Q: The target is a phage protein from Gualtarvirus, possibly a single domain of it: MYAYAVVYKDKDGYVEYVKNPDTDSYMLYDNNQTAQKAVSFIKEYYKNLLKPKVITKRRFFKKEIIYERIPDVLRNQYKNILNTITVKKVSIL

The starting design is a 91-residue minibinder: MSRRVIRVELKFKDGRRQLIEATVERREGGWEIRLSNPPRRTKKARELPAIIIQYAAKLAKIRTTSSSRSRLAAALRRFRRVLRRKARSAQ

The two are predicted to dock like this:
Amino acid sequence: MYAYAVVYKDKDGYVEYVKNPDTDSYMLYDNNQTAQKAVSFIKEYYKNLLKPKVITKRRFFKKEIIYERIPDVLRNQYKNILNTITVKKVSIL
Amino acid sequence: MSRRVIRVELKFKDGRRQLIEATVERREGGWEIRLSNPPRRTKKARELPAIIIQYAAKLAKIRTTSSSRSRLAAALRRFRRVLRRKARSAQ
């Protein structure tokens, strides 16, 4: 019997299982099609995390718009996830 | 509502003990599995989360009926045995 997990490779090349960031839970899917849809959704999540945030700050007598970027360490981590994320078929005994 | 909690005590070769609690919840199209105290990520220990996930998902599929109760008990004993063996070999 099989299930389908979403995985990526860490910076050392080891397989890591993707967690739901809201629940901190590992996700297993019943079939490949559902897992592939999850990959697409997770890709969009990380793509959105890579987008600069727009911050409006008030300084003196004018409004200032600042684009905030995430730290380079996280940026590289998220890019690596996007580049290596895939579905892994796992045996359920 | 389909939610199961599985508890396994791991004994490592160095004598350290670690209680793992896996909460397995059925979701539409799959499962979610949360570990309360996941094993440390070393080269040898990287398999433990995957093994816990696989066995927890199997155990969660066993329905709680009178006819399945003994199968559930046997599956739990096998799961604990496999985990203890893998945890010992990961040191």

Where do they meet?

A: The binder's third strand pairs with a target strand, binder W31 and I33 forming backbone hydrogen bonds with target L28 and Y26. The binder's first helix lies across target Y14, Y17, Y26, V90, I92 and L93, and binder arginines reach target D10, E16 and D30. All structures and effects here are computed predictions, with no experimental confirmation.

Q: Each design makes substitutions in the best binder so far, the parent. Binder R26, in the second strand, forms a salt bridge with target D30. Binder R46, in the helix, pairs with target D10 and rests on Y14. Which way do R26H and R46L shift affinity?

A: Downward; predicted affinity drops, and no reliable binding arrangement emerges. Removing positive charges beside acidic residues may contribute, but neither substitution is tested alone.

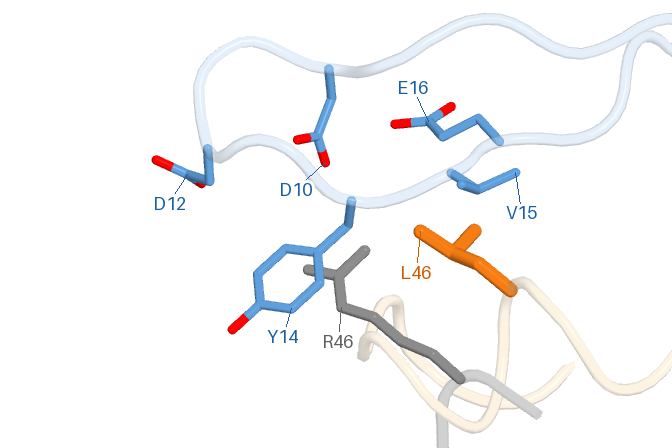
R46L near target D10, Y14 and E16, with the old side chain gray, the new one orange and target residues blue. Only one of the repeated predictions is pictured each time, with dashes for its possible hydrogen bonds; a bond that most other predictions lack is treated as absent in the text.

Q: Binder I33 lies against target L28, while P49 in the helix grazes target Y26. What happens with I33H and P49F?

A: Predicted affinity falls sharply, leaving the binder's placement uncertain. Polar histidine may suit the leucine contact poorly, though the bulky phenylalanine could also interfere.

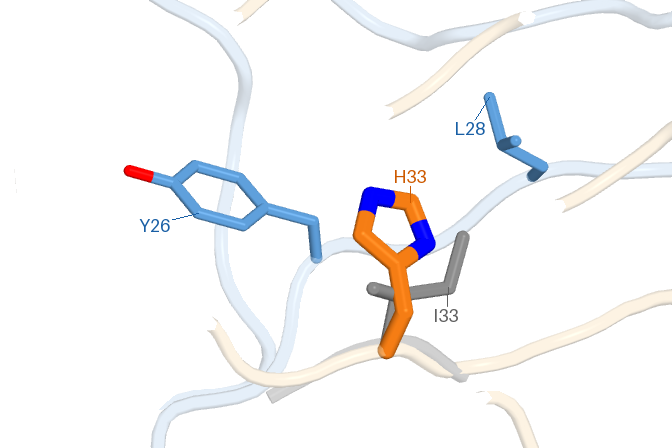
I33H beside target Y26 and L28.

Q: Binder G30 skims target L28, Y29 and D30; binder E32 hydrogen-bonds to target N20 and T23; binder K61 touches target M1. Do G30M, E32H and K61V improve on the parent?

A: No, predicted binding is on a par, so the parent stays. Binder M30 meets target Y29, V61 keeps target M1, and both V61 and binder I62 reach target L93. Binder H32 loses the hydrogen bonds, a cost the added packing may offset.

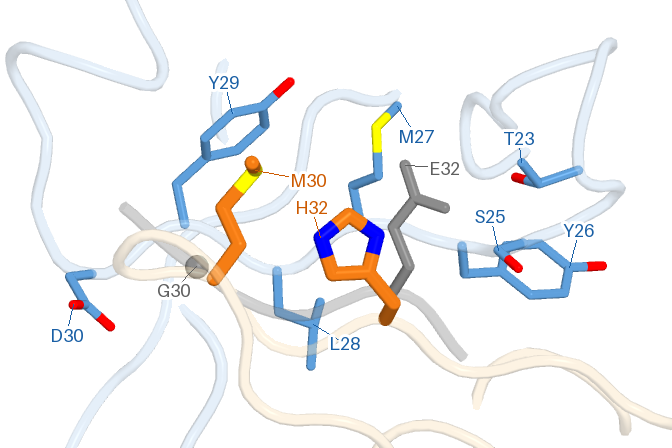
E32H and G30M along target T23, S25, M27 and Y29.

Q: Binder loop residue R41 forms salt bridges with target D10 and E16, and Q54 in the helix rests on target V90. Which way does affinity move with R41K and Q54M?

A: Neither way; it is predicted to be about unchanged, and the parent is kept. The lysine retains only the bridge to target E16, and methionine still covers target V90. The lost bridge appears dispensable in this combination.

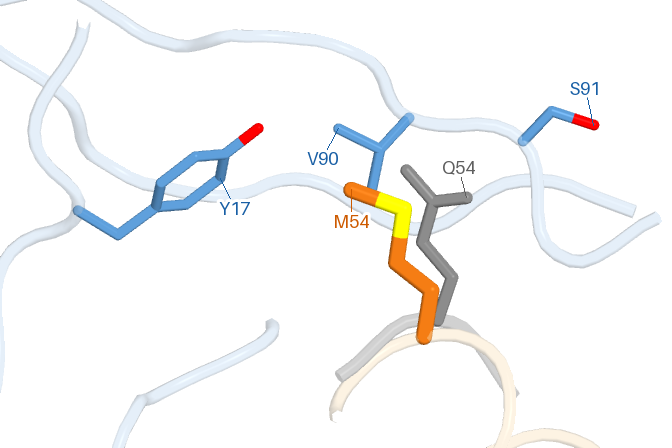
Q54M near target Y17, V90 and S91.

Q: Binder L35, in the third strand, contacts target Y26, and loop residue K43 contacts target Y14. What happens when L35I and K43F are introduced?

A: Predicted affinity falls, with no dependable picture of the complex. Isoleucine branches closer to the backbone and might fit the tyrosine less well, but replacing the flexible lysine could matter too.

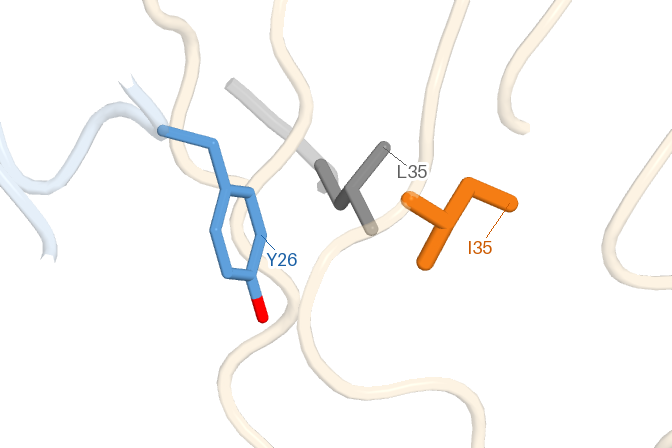
L35I beside target Y26, with the variant overlaid on the parent's pose.

Q: Does L35I, at that same target Y26 contact, improve binding when combined with I33P, where the binder bonds to the Y26 backbone?

A: No, predicted binding declines steeply, and the binder has no convincing placement. Proline lacks the backbone hydrogen that strand pairing uses, so it plausibly disrupts the shared sheet.

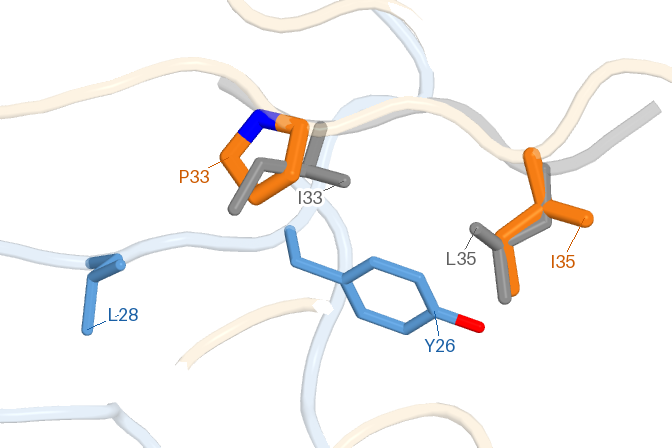
I33P and L35I opposite target Y26 and L28.

Q: I33R changes the binder's contact with target L28, and R46K its contacts with target D10 and Y14. In which direction does affinity go?

A: Far downward, in the prediction, and the new contacts cannot be trusted. Lysine preserves the charge at binder position 46, so suspicion leans toward putting charged arginine against a hydrophobic leucine.

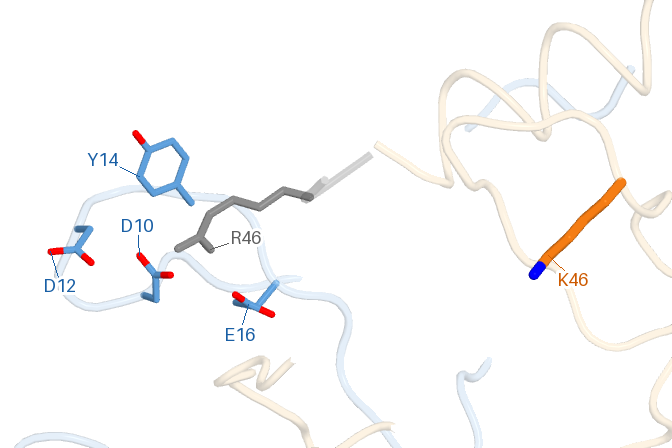
R46K near target D10, Y14 and E16, superimposed on the parent's pose.

Q: Binder loop residue G29 bonds to the backbone of target D30, and I53 in the helix leans on target Y26. What happens with G29Q and I53V, plus R46M opposite target D10?

A: Predicted affinity falls. Binder Q29 keeps the backbone bond and adds a hydrogen bond to target T34, but M46 has no lasting partner. Binder V53 moves to target L28, P49 settles on target Y26, and K58 leaves target I92. Losses along the helix may outweigh the gains.

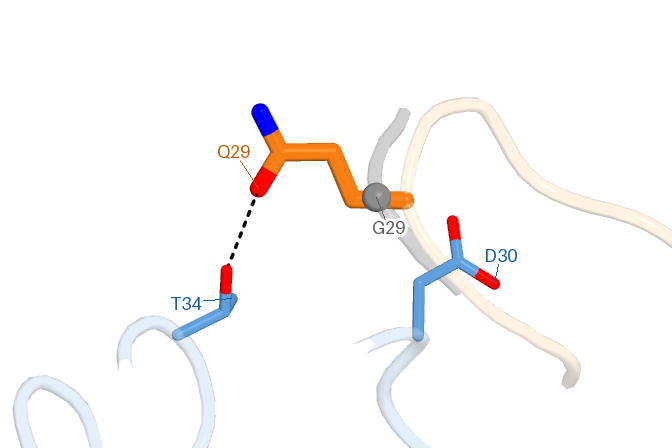
G29Q near target D30 and T34.

Q: Binder Y55 has no stable target contact, whereas R46 meets target D10 and Y14. Does the design with R46P and Y55P bind better than the parent?

A: No, predicted binding is much weaker, without a credible docked structure. Both prolines fall in the first helix, where they probably disturb its backbone hydrogen bonds.

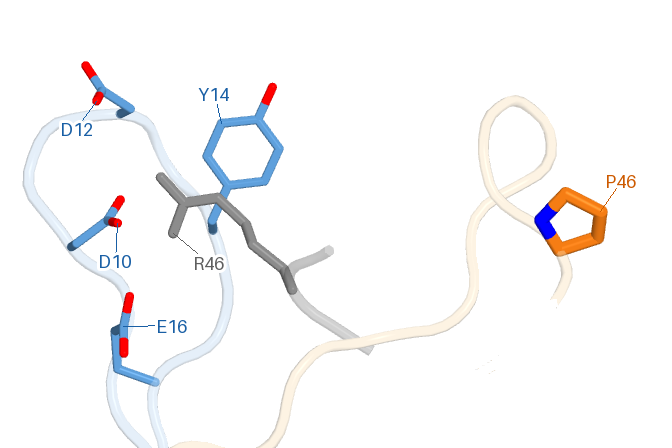
R46P near target D10 and Y14, laid over the parent's pose.

Q: Binder R34, in the third strand, rests on target S25. Which way does affinity shift with R34G and, at the unengaged helix position, Y55H?

A: Downward; affinity is expected to drop. The binder shifts, with G34 only brushing target S25 and H55 still unengaged. It gains packing against target N20, Y26 and F41 but loses M1. Glycine's flexibility may loosen the pairing strand.

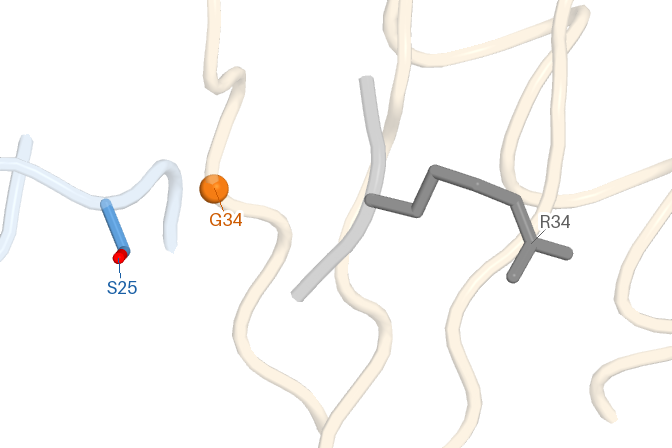
R34G beside target S25, with the parent overlaid on the new pose.

Q: Binder R26 pairs with target D30, E32 bonds to target N20 and T23, and I33 covers target L28. What do R26K, E32M and I33L do?

A: Predicted affinity falls, and the interface is unresolved. Two substitutions are conservative, so exact shape may matter, but there are no reliable contacts to identify the cause.

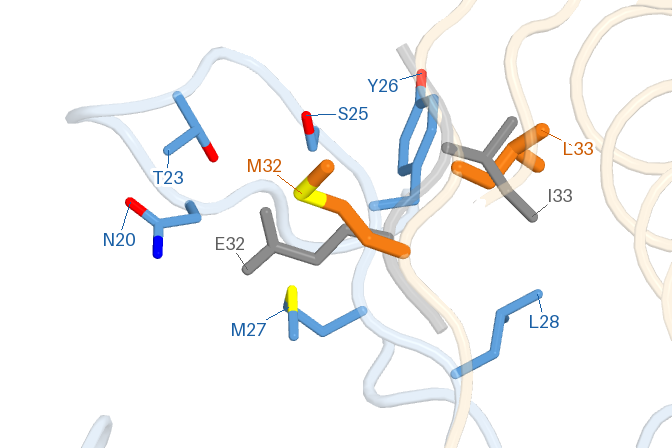
E32M and I33L near target N20, T23, Y26 and L28.

Q: E32H, R34S and R46Y alter binder side chains touching target T23, S25 and D10, respectively. Is binding improved?

A: No, predicted binding declines, with no trustworthy placement. E32H appears earlier in a neutral design, which hints at the other substitutions or the combination.

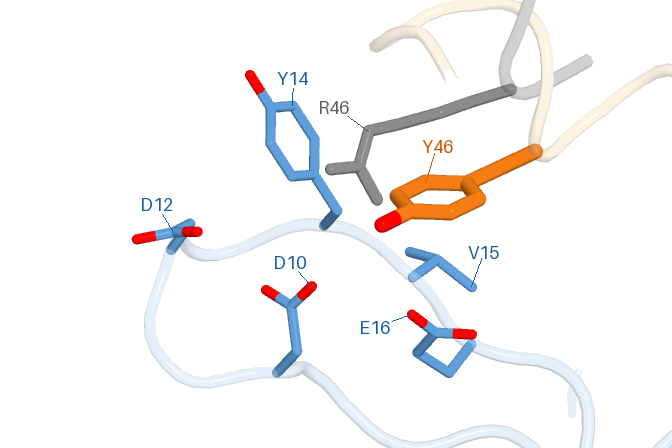
R46Y near target D10, Y14 and E16.

Q: Where does affinity go with E32L, at the binder's hydrogen bonds to target N20 and T23, and I53R, at its contact with target Y26?

A: Downward, by prediction, and how the chains meet becomes unclear. Leucine cannot make those side-chain bonds, and arginine brings charge into hydrophobic packing; either could contribute.

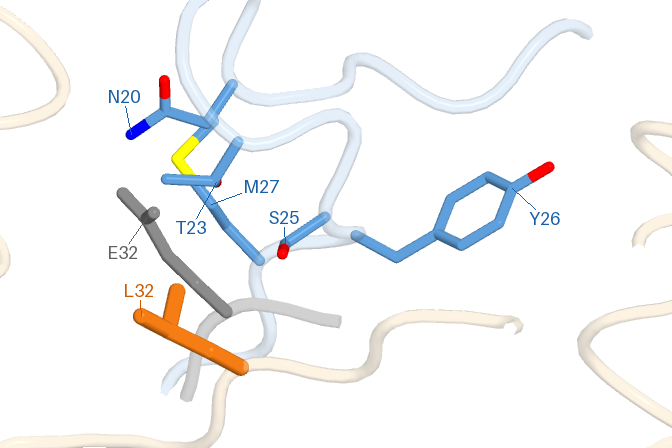
E32L near target N20, T23 and S25.

Q: Binder R41 bridges to target D10 and E16, while A57 in the helix sits against target I92. What follows from R41F and A57H?

A: Modelled affinity falls, and the complex is poorly defined. Histidine may crowd a space suited to alanine, while phenylalanine gives up the charge that R41K preserves.

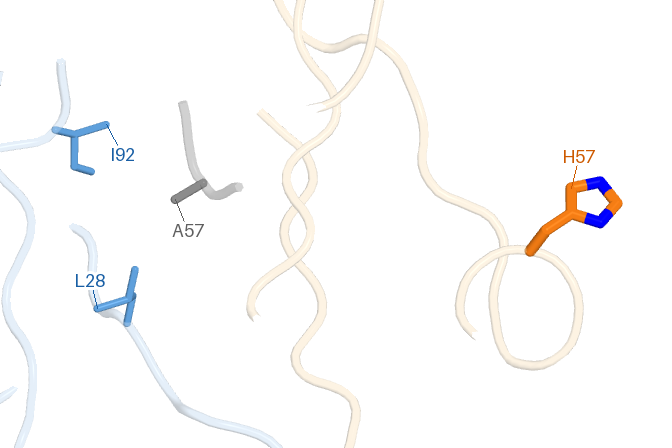
A57H near target L28 and I92, placed on the parent's pose.

Q: Binder R4, in the first strand, has no consistent target contact, and P49 lightly touches target Y26. Do R4I and P49K improve binding?

A: Yes, predicted binding improves, and this design becomes the parent. Binder K49 forms a salt bridge with target E16 and both packs against and hydrogen-bonds to target Y26. Binder R41 gives up its bridge to E16, while E32 trades target N20 for a bond to S25 and packing on M27. Lysine's long carbon chain and charged tip seem suited to an aromatic ring beside an acid, although R4I may help indirectly.

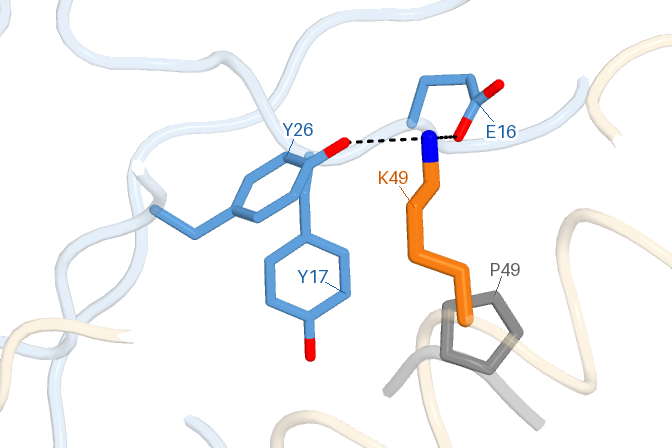
P49K among target E16, Y17 and Y26.

Q: In this parent, binder R27 grazes target M27, W31 pairs with the backbone of target L28, and Q54 bonds to the backbone of target S91. Which way do R27V, W31Y and Q54R shift affinity?

A: Upward; predicted affinity rises, and all three carry forward. Binder V27 now packs against target M27, while Y31 and R54 preserve their hydrogen bonds. Binder G30 loses a bond to target D30 that the parent has. Valine favors strands and suits a methionine neighbor, a possible explanation that this design does not isolate.

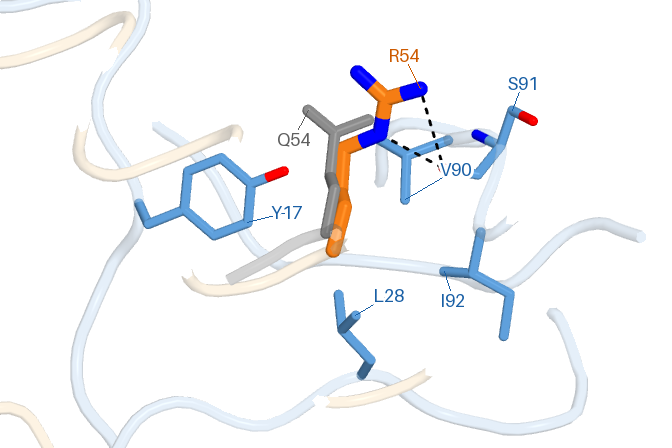
Q54R near target V90, S91 and I92.

Q: Binder R46 now bridges to target D10 and E16 and rests on Y14, while binder K58 touches target L93. What happens with R46A and K58H?

A: Predicted affinity rises, making this the parent. Binder A46 only skims target Y14, V15 and E16. Binder H58 keeps the packing and hydrogen-bonds to the backbone of target I92 and L93, and binder G30 regains its bond to target D30. The new bonds may drive the gain, and binder K49 may make the arginine redundant. The earlier losses therefore do not establish that binder R46 is essential.

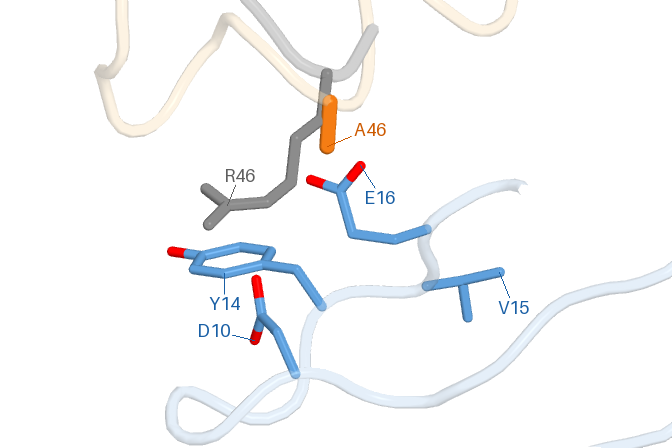
R46A near target D10, Y14, V15 and E16.

Q: Binder R26 still pairs with target D30, and I33 still covers target L28. Do R26K and I33V improve on this parent?

A: No, predicted binding declines sharply. Binder K26 keeps the salt bridge, and V33 keeps its backbone pairing but loses the packing on target L28. Hydrogen bonds to target D30, S25 and the T23 backbone also go, although binder E32 gains contacts with target N20 and T23. Valine may be too short to hold this strand snugly, but an effect of R26K cannot be excluded.

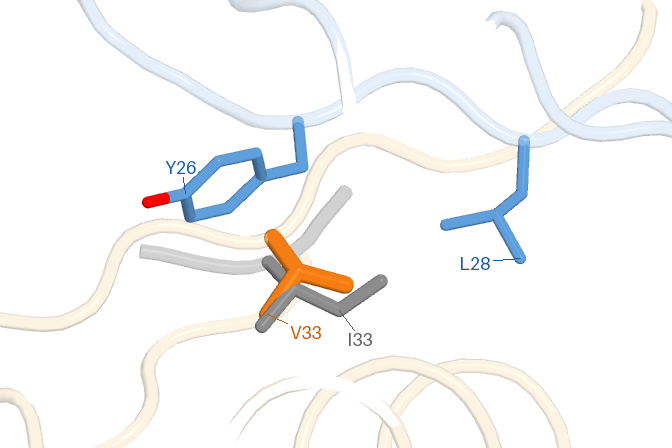
I33V opposite target Y26 and L28.

Q: Which design is best overall?

A: The one carrying R4I, R27V, W31Y, R46A, P49K, Q54R and K58H. Its interface is confidently modelled, and its predicted binding is far better than the starting design's.

Its sequence is: MSRIVIRVELKFKDGRRQLIEATVERVEGGYEIRLSNPPRRTKKAAELKAIIIRYAAHLAKIRTTSSSRSRLAAALRRFRRVLRRKARSAQ

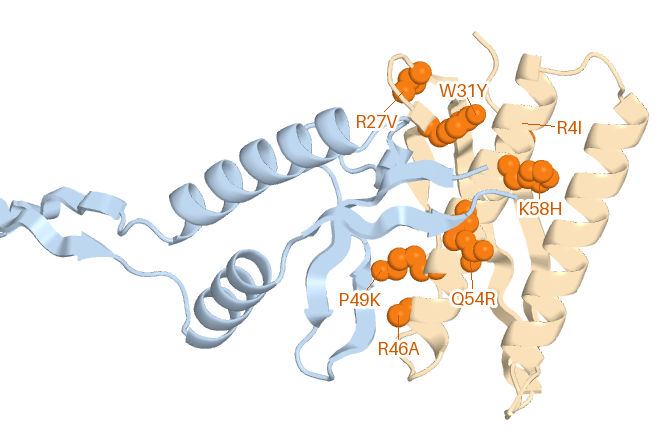
The final complex, with the target pale blue, the binder pale orange and side chains that differ from the start as orange spheres.

Q: What does this target want from a binder?

A: The predictions favor an intact binder strand whose positions 31 and 33 pair with target L28 and Y26. Isoleucine looks best at binder 33: every design replacing it fares worse, though always with other substitutions. Around it, the favored binder has R26 for target D30, hydrophobic V27 for target M27, and L35 for target Y26.

Along the binder's helix, they favor lysine at 49 to reach target E16 and Y26, hydrophobic I53 against target Y17, Y26 and L28, small A57 against target I92, and hydrogen-bond donors at 54 and 58 for the target's C-terminal backbone. Alanine can serve at binder 46 when K49 and H58 are present.

They argue against proline in the pairing strand or added to the helix and, more tentatively, against glycine at binder 34, charge at 33 or 53, and bulk at 57.